Student: The target is a bacterial DUF3291 domain-containing protein: MPVVSVTRLRLRSAWFLPAFLFHAIRSQLQSKRAAGNISTQVLNDANLAFWTLTVWRDKDAMRAYMISGAHKTAMPKLMAWCDEAAMADWTQDHPAPPSWADAHKRLIAEGRRSKVRQPSRRQLDFVIPPPRA

The starting binder is a nanobody: QVQLQESGGGLVQPGGSLRLSCAASGSTFIILFAGWYRQVPGKERELVATIFFNGSTLFADSARGRFTISRGNAKNTVYLQMNNLKPEDTAVYYCWSIVVGEKIFETWGQGTQVTVSS

Predicted complex (target, then binder):
Amino acid sequence: MPVVSVTRLRLRSAWFLPAFLFHAIRSQLQSKRAAGNISTQVLNDANLAFWTLTVWRDKDAMRAYMISGAHKTAMPKLMAWCDEAAMADWTQDHPAPPSWADAHKRLIAEGRRSKVRQPSRRQLDFVIPPPRA
Amino acid sequence: QVQLQESGGGLVQPGGSLRLSCAASGSTFIILFAGWYRQVPGKERELVATIFFNGSTLFADSARGRFTISRGNAKNTVYLQMNNLKPEDTAVYYCWSIVVGEKIFETWGQGTQVTVSS
Repeated sequence: MPVVSVTRLRLRSAWFLPAFLFHAIRSQLQSKRAAGNISTQVLNDANLAFWTLTVWRDKDAMRAYMISGAHKTAMPKLMAWCDEAAMADWTQDHPAPPSWADAHKRLIAEGRRSKVRQPSRRQLDFVIPPPRA
Repeated sequence: QVQLQESGGGLVQPGGSLRLSCAASGSTFIILFAGWYRQVPGKERELVATIFFNGSTLFADSARGRFTISRGNAKNTVYLQMNNLKPEDTAVYYCWSIVVGEKIFETWGQGTQVTVSS
């Protein structure tokens, strides 16, 4: 069954933008080229927040992407650069990506926080603003 | 290999304007993201402006309303228009970009001096 993954990352400072964007585009290309990727969408949100929405043929395809390549290399850096990081994944019976609003609802209801090194108040309280899309 | 060429810096009086240019040279490079940082001696480099591939922009508070950032579609060039310059804007301005050719590169220019003084 298709698997959807949503991730929201917020940079704690604009200082990290060039390095973050370098990693983000490499991870985006990795996901689009990865076996079992159905779609990859990104959103540049307000307040240095960035969303990624991917759809995979199955959970094994998603896991293979997450533990390898540019995505794996960037994770320790993202935990240092970001003060908010949350993700959710779920199965659905069709391959179409959900809307950003529906992905946000899933993230609130079912998501989990990543361990960022310097969490914001919203991160500590698990408060996720809606995407500006 | 990708190289960034910065130009347009110099000496200007308070209230004046400068236009900085940053051009990617080389074969068939595409600029995905670009922007400007500035550095005053003895201080950390700070963000000035960023332009994204979709044309949206991000500005530091000190630059918002006075500076604009744009790109040329036919040329691999990004511009920073700086208006109503103040002595506090005096710094070395560094262009940065993320470019695509056979691979993806993050690259920085060598810096251009902007001096605002009476």

Where do they meet?

Tutor: Mainly on a helical, largely hydrophobic stretch of the target that includes A14, W15, L17, P18, L21, F22 and I25, with strand residues N44 and F50 alongside. The nanobody covers it with its CDR loops and part of its framework. Numbering is sequential along each chain, not by an antibody scheme. Every structure and binding outcome here is computed rather than measured.

Student: Does F33→H, in CDR1, make the nanobody bind more tightly or more loosely?

Tutor: More tightly, by prediction, so it becomes the working design. F33 lies against the target's L21 and I25, while histidine keeps only L21. The binder's L32 also loses target I25, and its I98 loses target L21. Fewer contacts hardly explain a gain, but a smaller, more polar ring may fit better here.

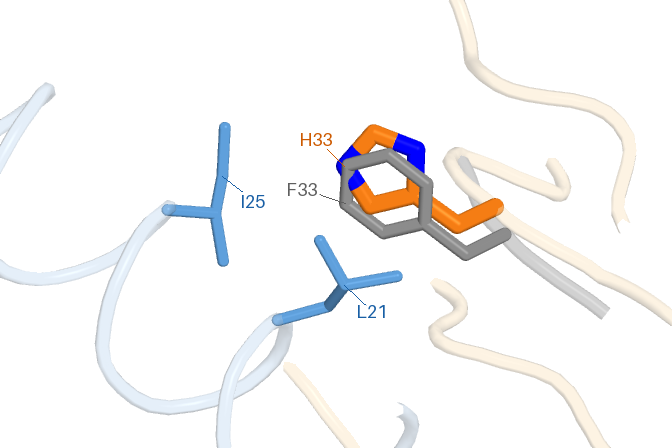
F33→H beside target L21 and I25, with the old side chain gray, the new one orange and target residues blue. Only one of the repeated predictions is pictured each time, with dashes for its possible hydrogen bonds; some don't hold up in repeat predictions, and the text doesn't count them.

Student: Is L58→F, in CDR2, more or less avid than the working design?

Tutor: Far less avid, in the prediction. Leucine only grazes the target's L17 and L48, whereas phenylalanine presses on its N47 and L48. The binder's L32 and L47 gain contacts too, yet the design suffers, perhaps because this edge accommodates a rigid ring poorly.

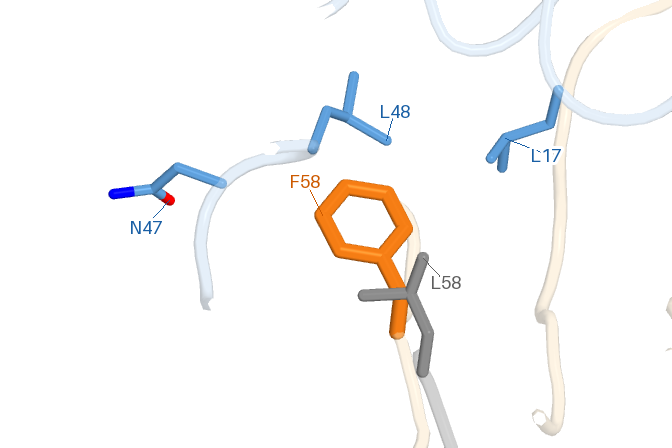
L58→F with target L17, N47 and L48.

Student: True or false: E106→L, in CDR3, leaves binding about the same?

Tutor: False; predicted binding improves, and L106 joins H33 in the working design. Both side chains rest on the target's P18 and F22, and the binder's I98 regains target L21. Leucine probably suits these nonpolar rings better than a carboxylate, which is costly to shield from water.

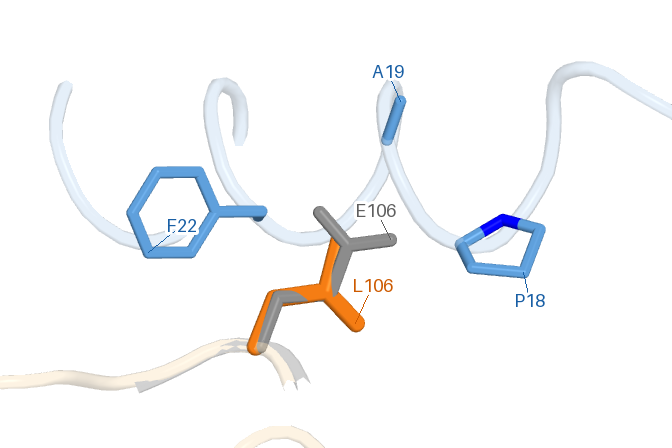
E106→L with target P18, A19 and F22.

Student: What does I104→V, in CDR3, do to the strength of the complex?

Tutor: It is predicted to weaken it. Valine still meets the target's F22 and I25, and the binder's Y37 picks up target W15. With one carbon fewer, though, valine may cover the same partners less fully.

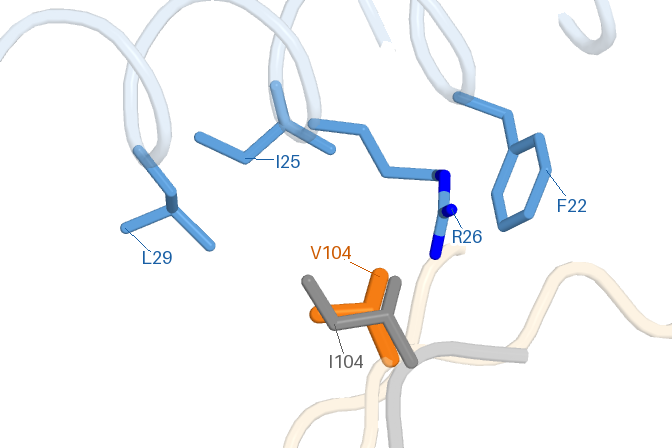
I104→V with target F22, I25, R26 and L29.

Student: Is I98→F, in CDR3, better, worse or a tie?

Tutor: Much worse, as modelled. The ring keeps isoleucine's partners, target L21 and F22, and adds I25, which the binder's H33 now touches too. But the binder's I104 and L106 both lose target F22, suggesting that the extra bulk crowds out its neighbours.

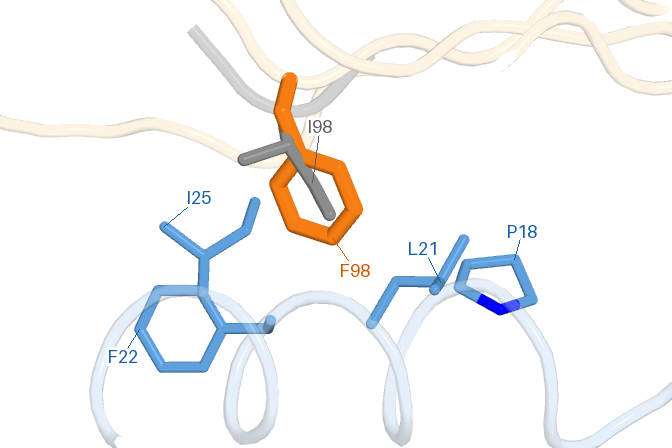
I98→F with target P18, L21, F22 and I25.

Student: What should F52→S, in CDR2, mean for target engagement?

Tutor: Far weaker engagement is expected. F52 spans the target's helix and strands, touching L21, N44 and F50, while serine holds no lasting contact. A new contact between binder I98 and target I25 apparently cannot replace that broad nonpolar surface.

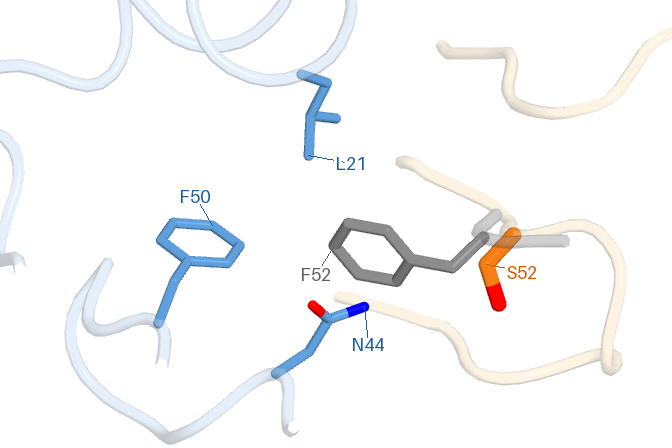
F52→S with target L21, N44 and F50.

Student: Does L106→V bind more tightly or more loosely?

Tutor: More loosely, the prediction says. Valine keeps the target's F22 but loses P18. Being hydrophobic seems insufficient here without the length to reach both.

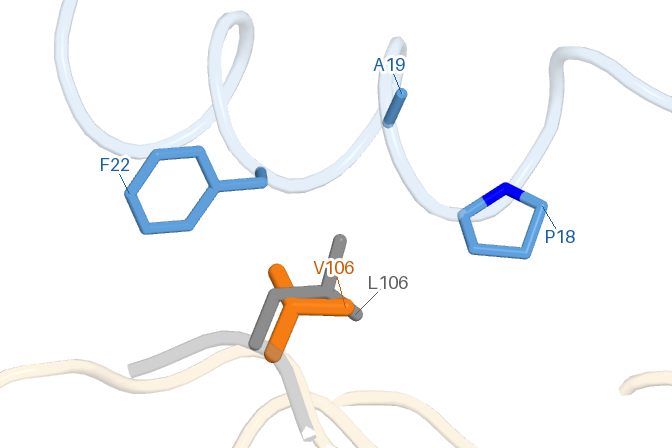
L106→V with target P18, A19 and F22.

Student: Is H33→R less avid or more?

Tutor: It is predicted to be much less avid. Arginine adds target I25 to histidine's contact with L21, but neither leucine nor isoleucine can pair with a charge. A long, charged side chain is probably a poor match for this spot.

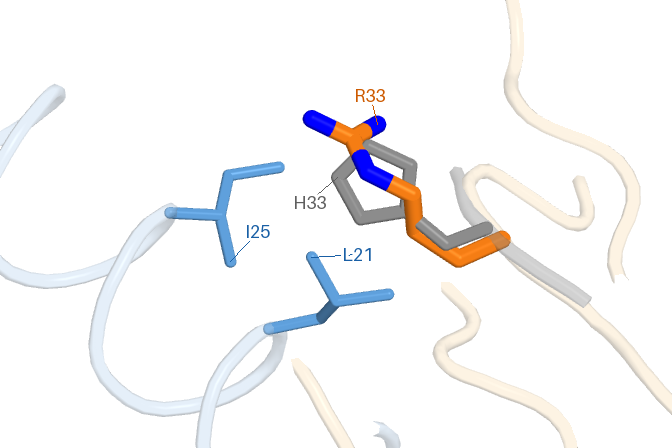
H33→R with target L21 and I25.

Student: Suppose I claim that I104→R and the working design bind about equally.

Tutor: False; the variant is modelled to bind worse. Arginine leaves the target's F22 and I25 for L29, farther along the helix. The binder's H33 and I98 pick up target I25, but that seemingly does not make up for isoleucine's hydrophobic cover.

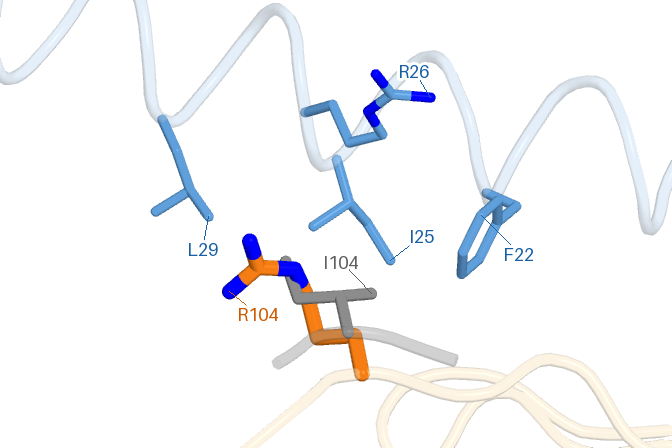
I104→R with target F22, I25, R26 and L29.

Student: How does H33→Y affect the complex's strength?

Tutor: The computed complex is weaker. Tyrosine touches target L21, as histidine does. Elsewhere, binder L47 gains target L17, while binder Y37 loses its hydrogen bond to the backbone of target A14. The larger ring may shift how the nanobody sits.

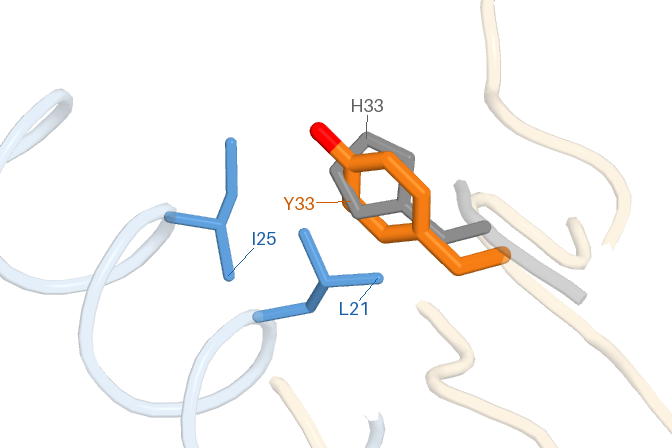
H33→Y with target L21 and I25.

Student: How would you tag F52→L: better, worse or tie?

Tutor: Worse, by prediction. Leucine retains the target's L21 and N44 but misses F50, although binder Y37 gains target W15. The loss is milder than with serine, which suggests that hydrophobic bulk does part of the job and the aromatic ring completes it.

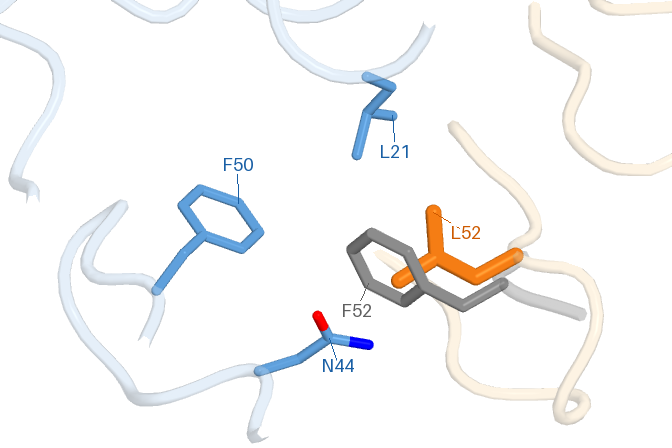
F52→L with target L21, N44 and F50.

Student: What do you predict for engagement with F105→Y, in CDR3?

Tutor: Probably no change, so F105 stays. Either ring only brushes the target's F22, and the added hydroxyl presumably has little to affect.

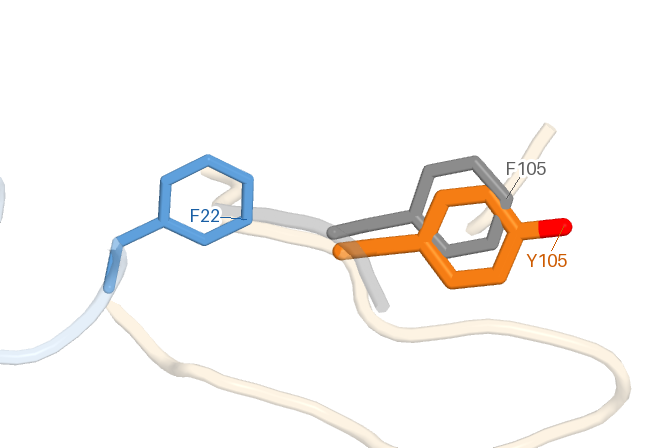
F105→Y with target F22.

Student: Is the hold tighter or looser with H33→L?

Tutor: Far looser, as modelled. Leucine keeps target L21 and adds I25, and binder L47 gains target L17, but the binder's F52 loses the target's F50. With phenylalanine, tyrosine and arginine also trailing histidine, I infer that this position prefers a compact polar ring to extra hydrophobic contact.

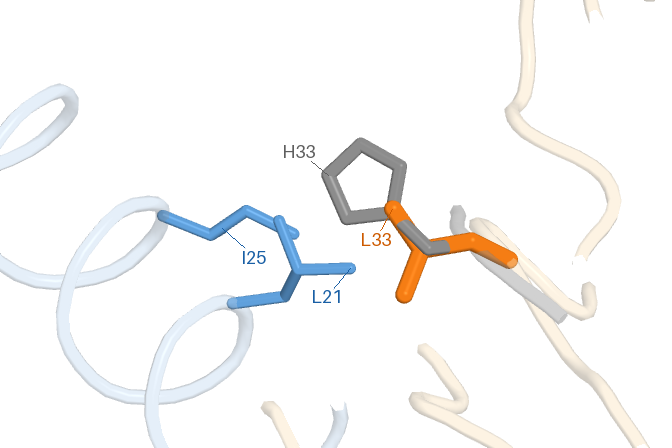
H33→L with target L21 and I25.

Student: Does L106→D bind more avidly or less?

Tutor: Less avidly, in the prediction. Like valine, aspartate keeps target F22 and loses P18, and like the original glutamate, it sets a charge against a nonpolar patch. Leucine appears to supply both the reach and the chemistry.

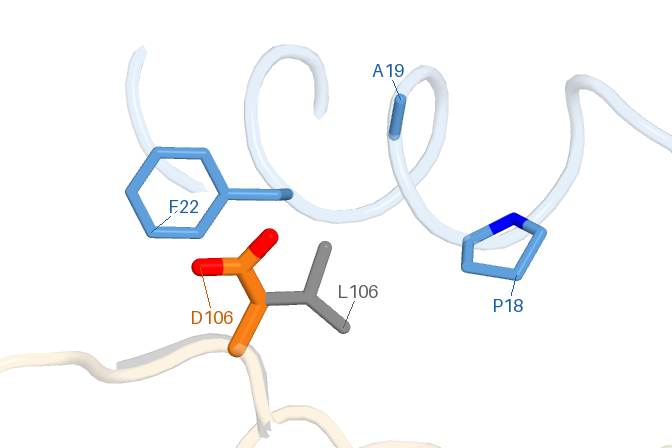
L106→D with target P18, A19 and F22.

Student: T50→S, in CDR2, binds about as well as the working design. True or false?

Tutor: False; predicted binding is worse. The binder's threonine sits against the target's L17, which serine scarcely reaches. Serine keeps the hydroxyl, so the missing methyl group is the likely cause.

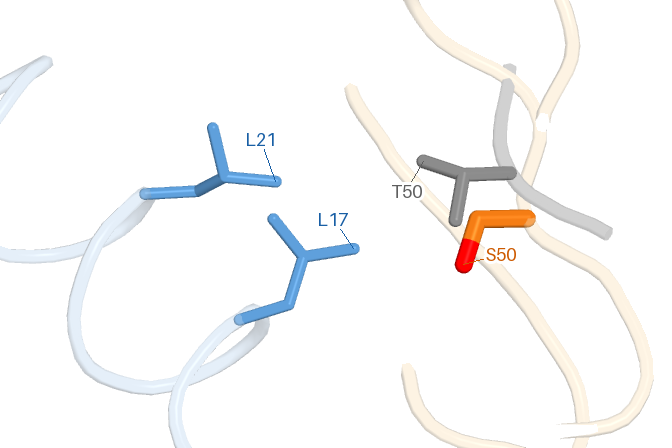
T50→S with target L17 and L21.

Student: What does I98→L do to the complex?

Tutor: Nothing notable is predicted, and the working design keeps I98. Leucine is the same size and meets the same target residues, L21 and F22, so moving the branch point seems to matter little.

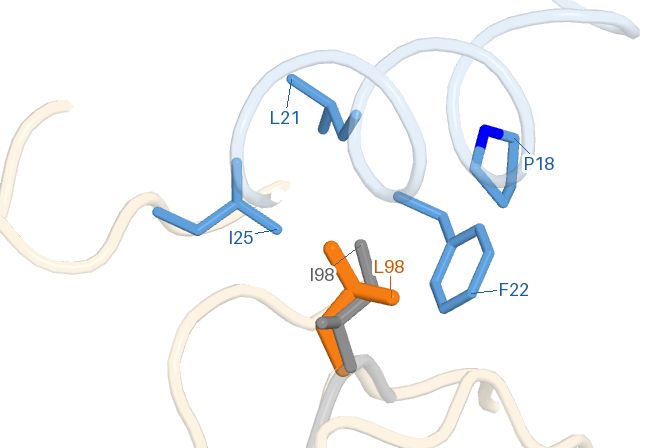
I98→L with target P18, L21, F22 and I25.

Student: Better, worse or tie for I98→V?

Tutor: Better, by prediction, and V98 enters the working design. Valine gives up target L21 and keeps F22, while the binder's L106 gains target A19. A smaller side chain may let its neighbours settle against the helix, which would also fit phenylalanine's loss and leucine's tie.

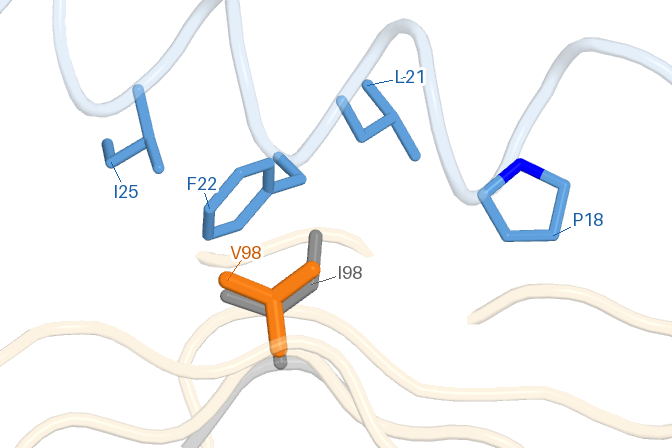
I98→V with target P18, L21, F22 and I25.

Student: Which design is best overall?

Tutor: The one carrying F33→H/I98→V/E106→L, which has a confidently modelled interface and is predicted to bind far better than the start: QVQLQESGGGLVQPGGSLRLSCAASGSTFIILHAGWYRQVPGKERELVATIFFNGSTLFADSARGRFTISRGNAKNTVYLQMNNLKPEDTAVYYCWSVVVGEKIFLTWGQGTQVTVSS

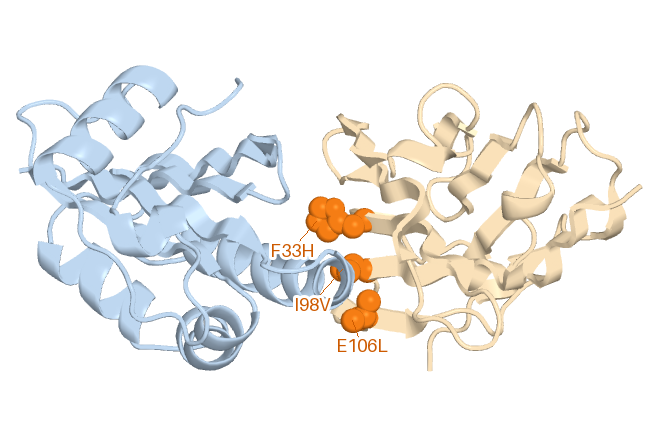
The whole final complex, with the target pale blue, the binder pale orange and side chains that differ from the start as orange spheres.

Student: So what does this target want from a binder?

Tutor: The predictions favor closely fitted, mostly nonpolar cover for its helical face. In CDR3, that means leucine at 106 over the target's P18, A19 and F22, isoleucine at 104 against its F22, I25 and R26, and a small valine at 98 beside its F22. In CDR2, they favor an aromatic F52 bridging the target's L21, N44 and F50, and threonine at 50 for target L17. In CDR1, histidine is the preferred residue at 33, next to target L21.

The binder's L32, R45, L47, W96 and W108 also touch the target, while its Y37 and S56 form hydrogen bonds to the target's A14 backbone and N44, respectively. None of these is varied, so their preferences remain open.

The predictions argue against charge at binder positions 104 and 106, arginine, leucine or larger rings at 33, phenylalanine at 58 or 98, and shorter side chains at 50, 52, 104 or 106. Added contacts alone are a poor guide, since several designs gain them and are still predicted to bind worse.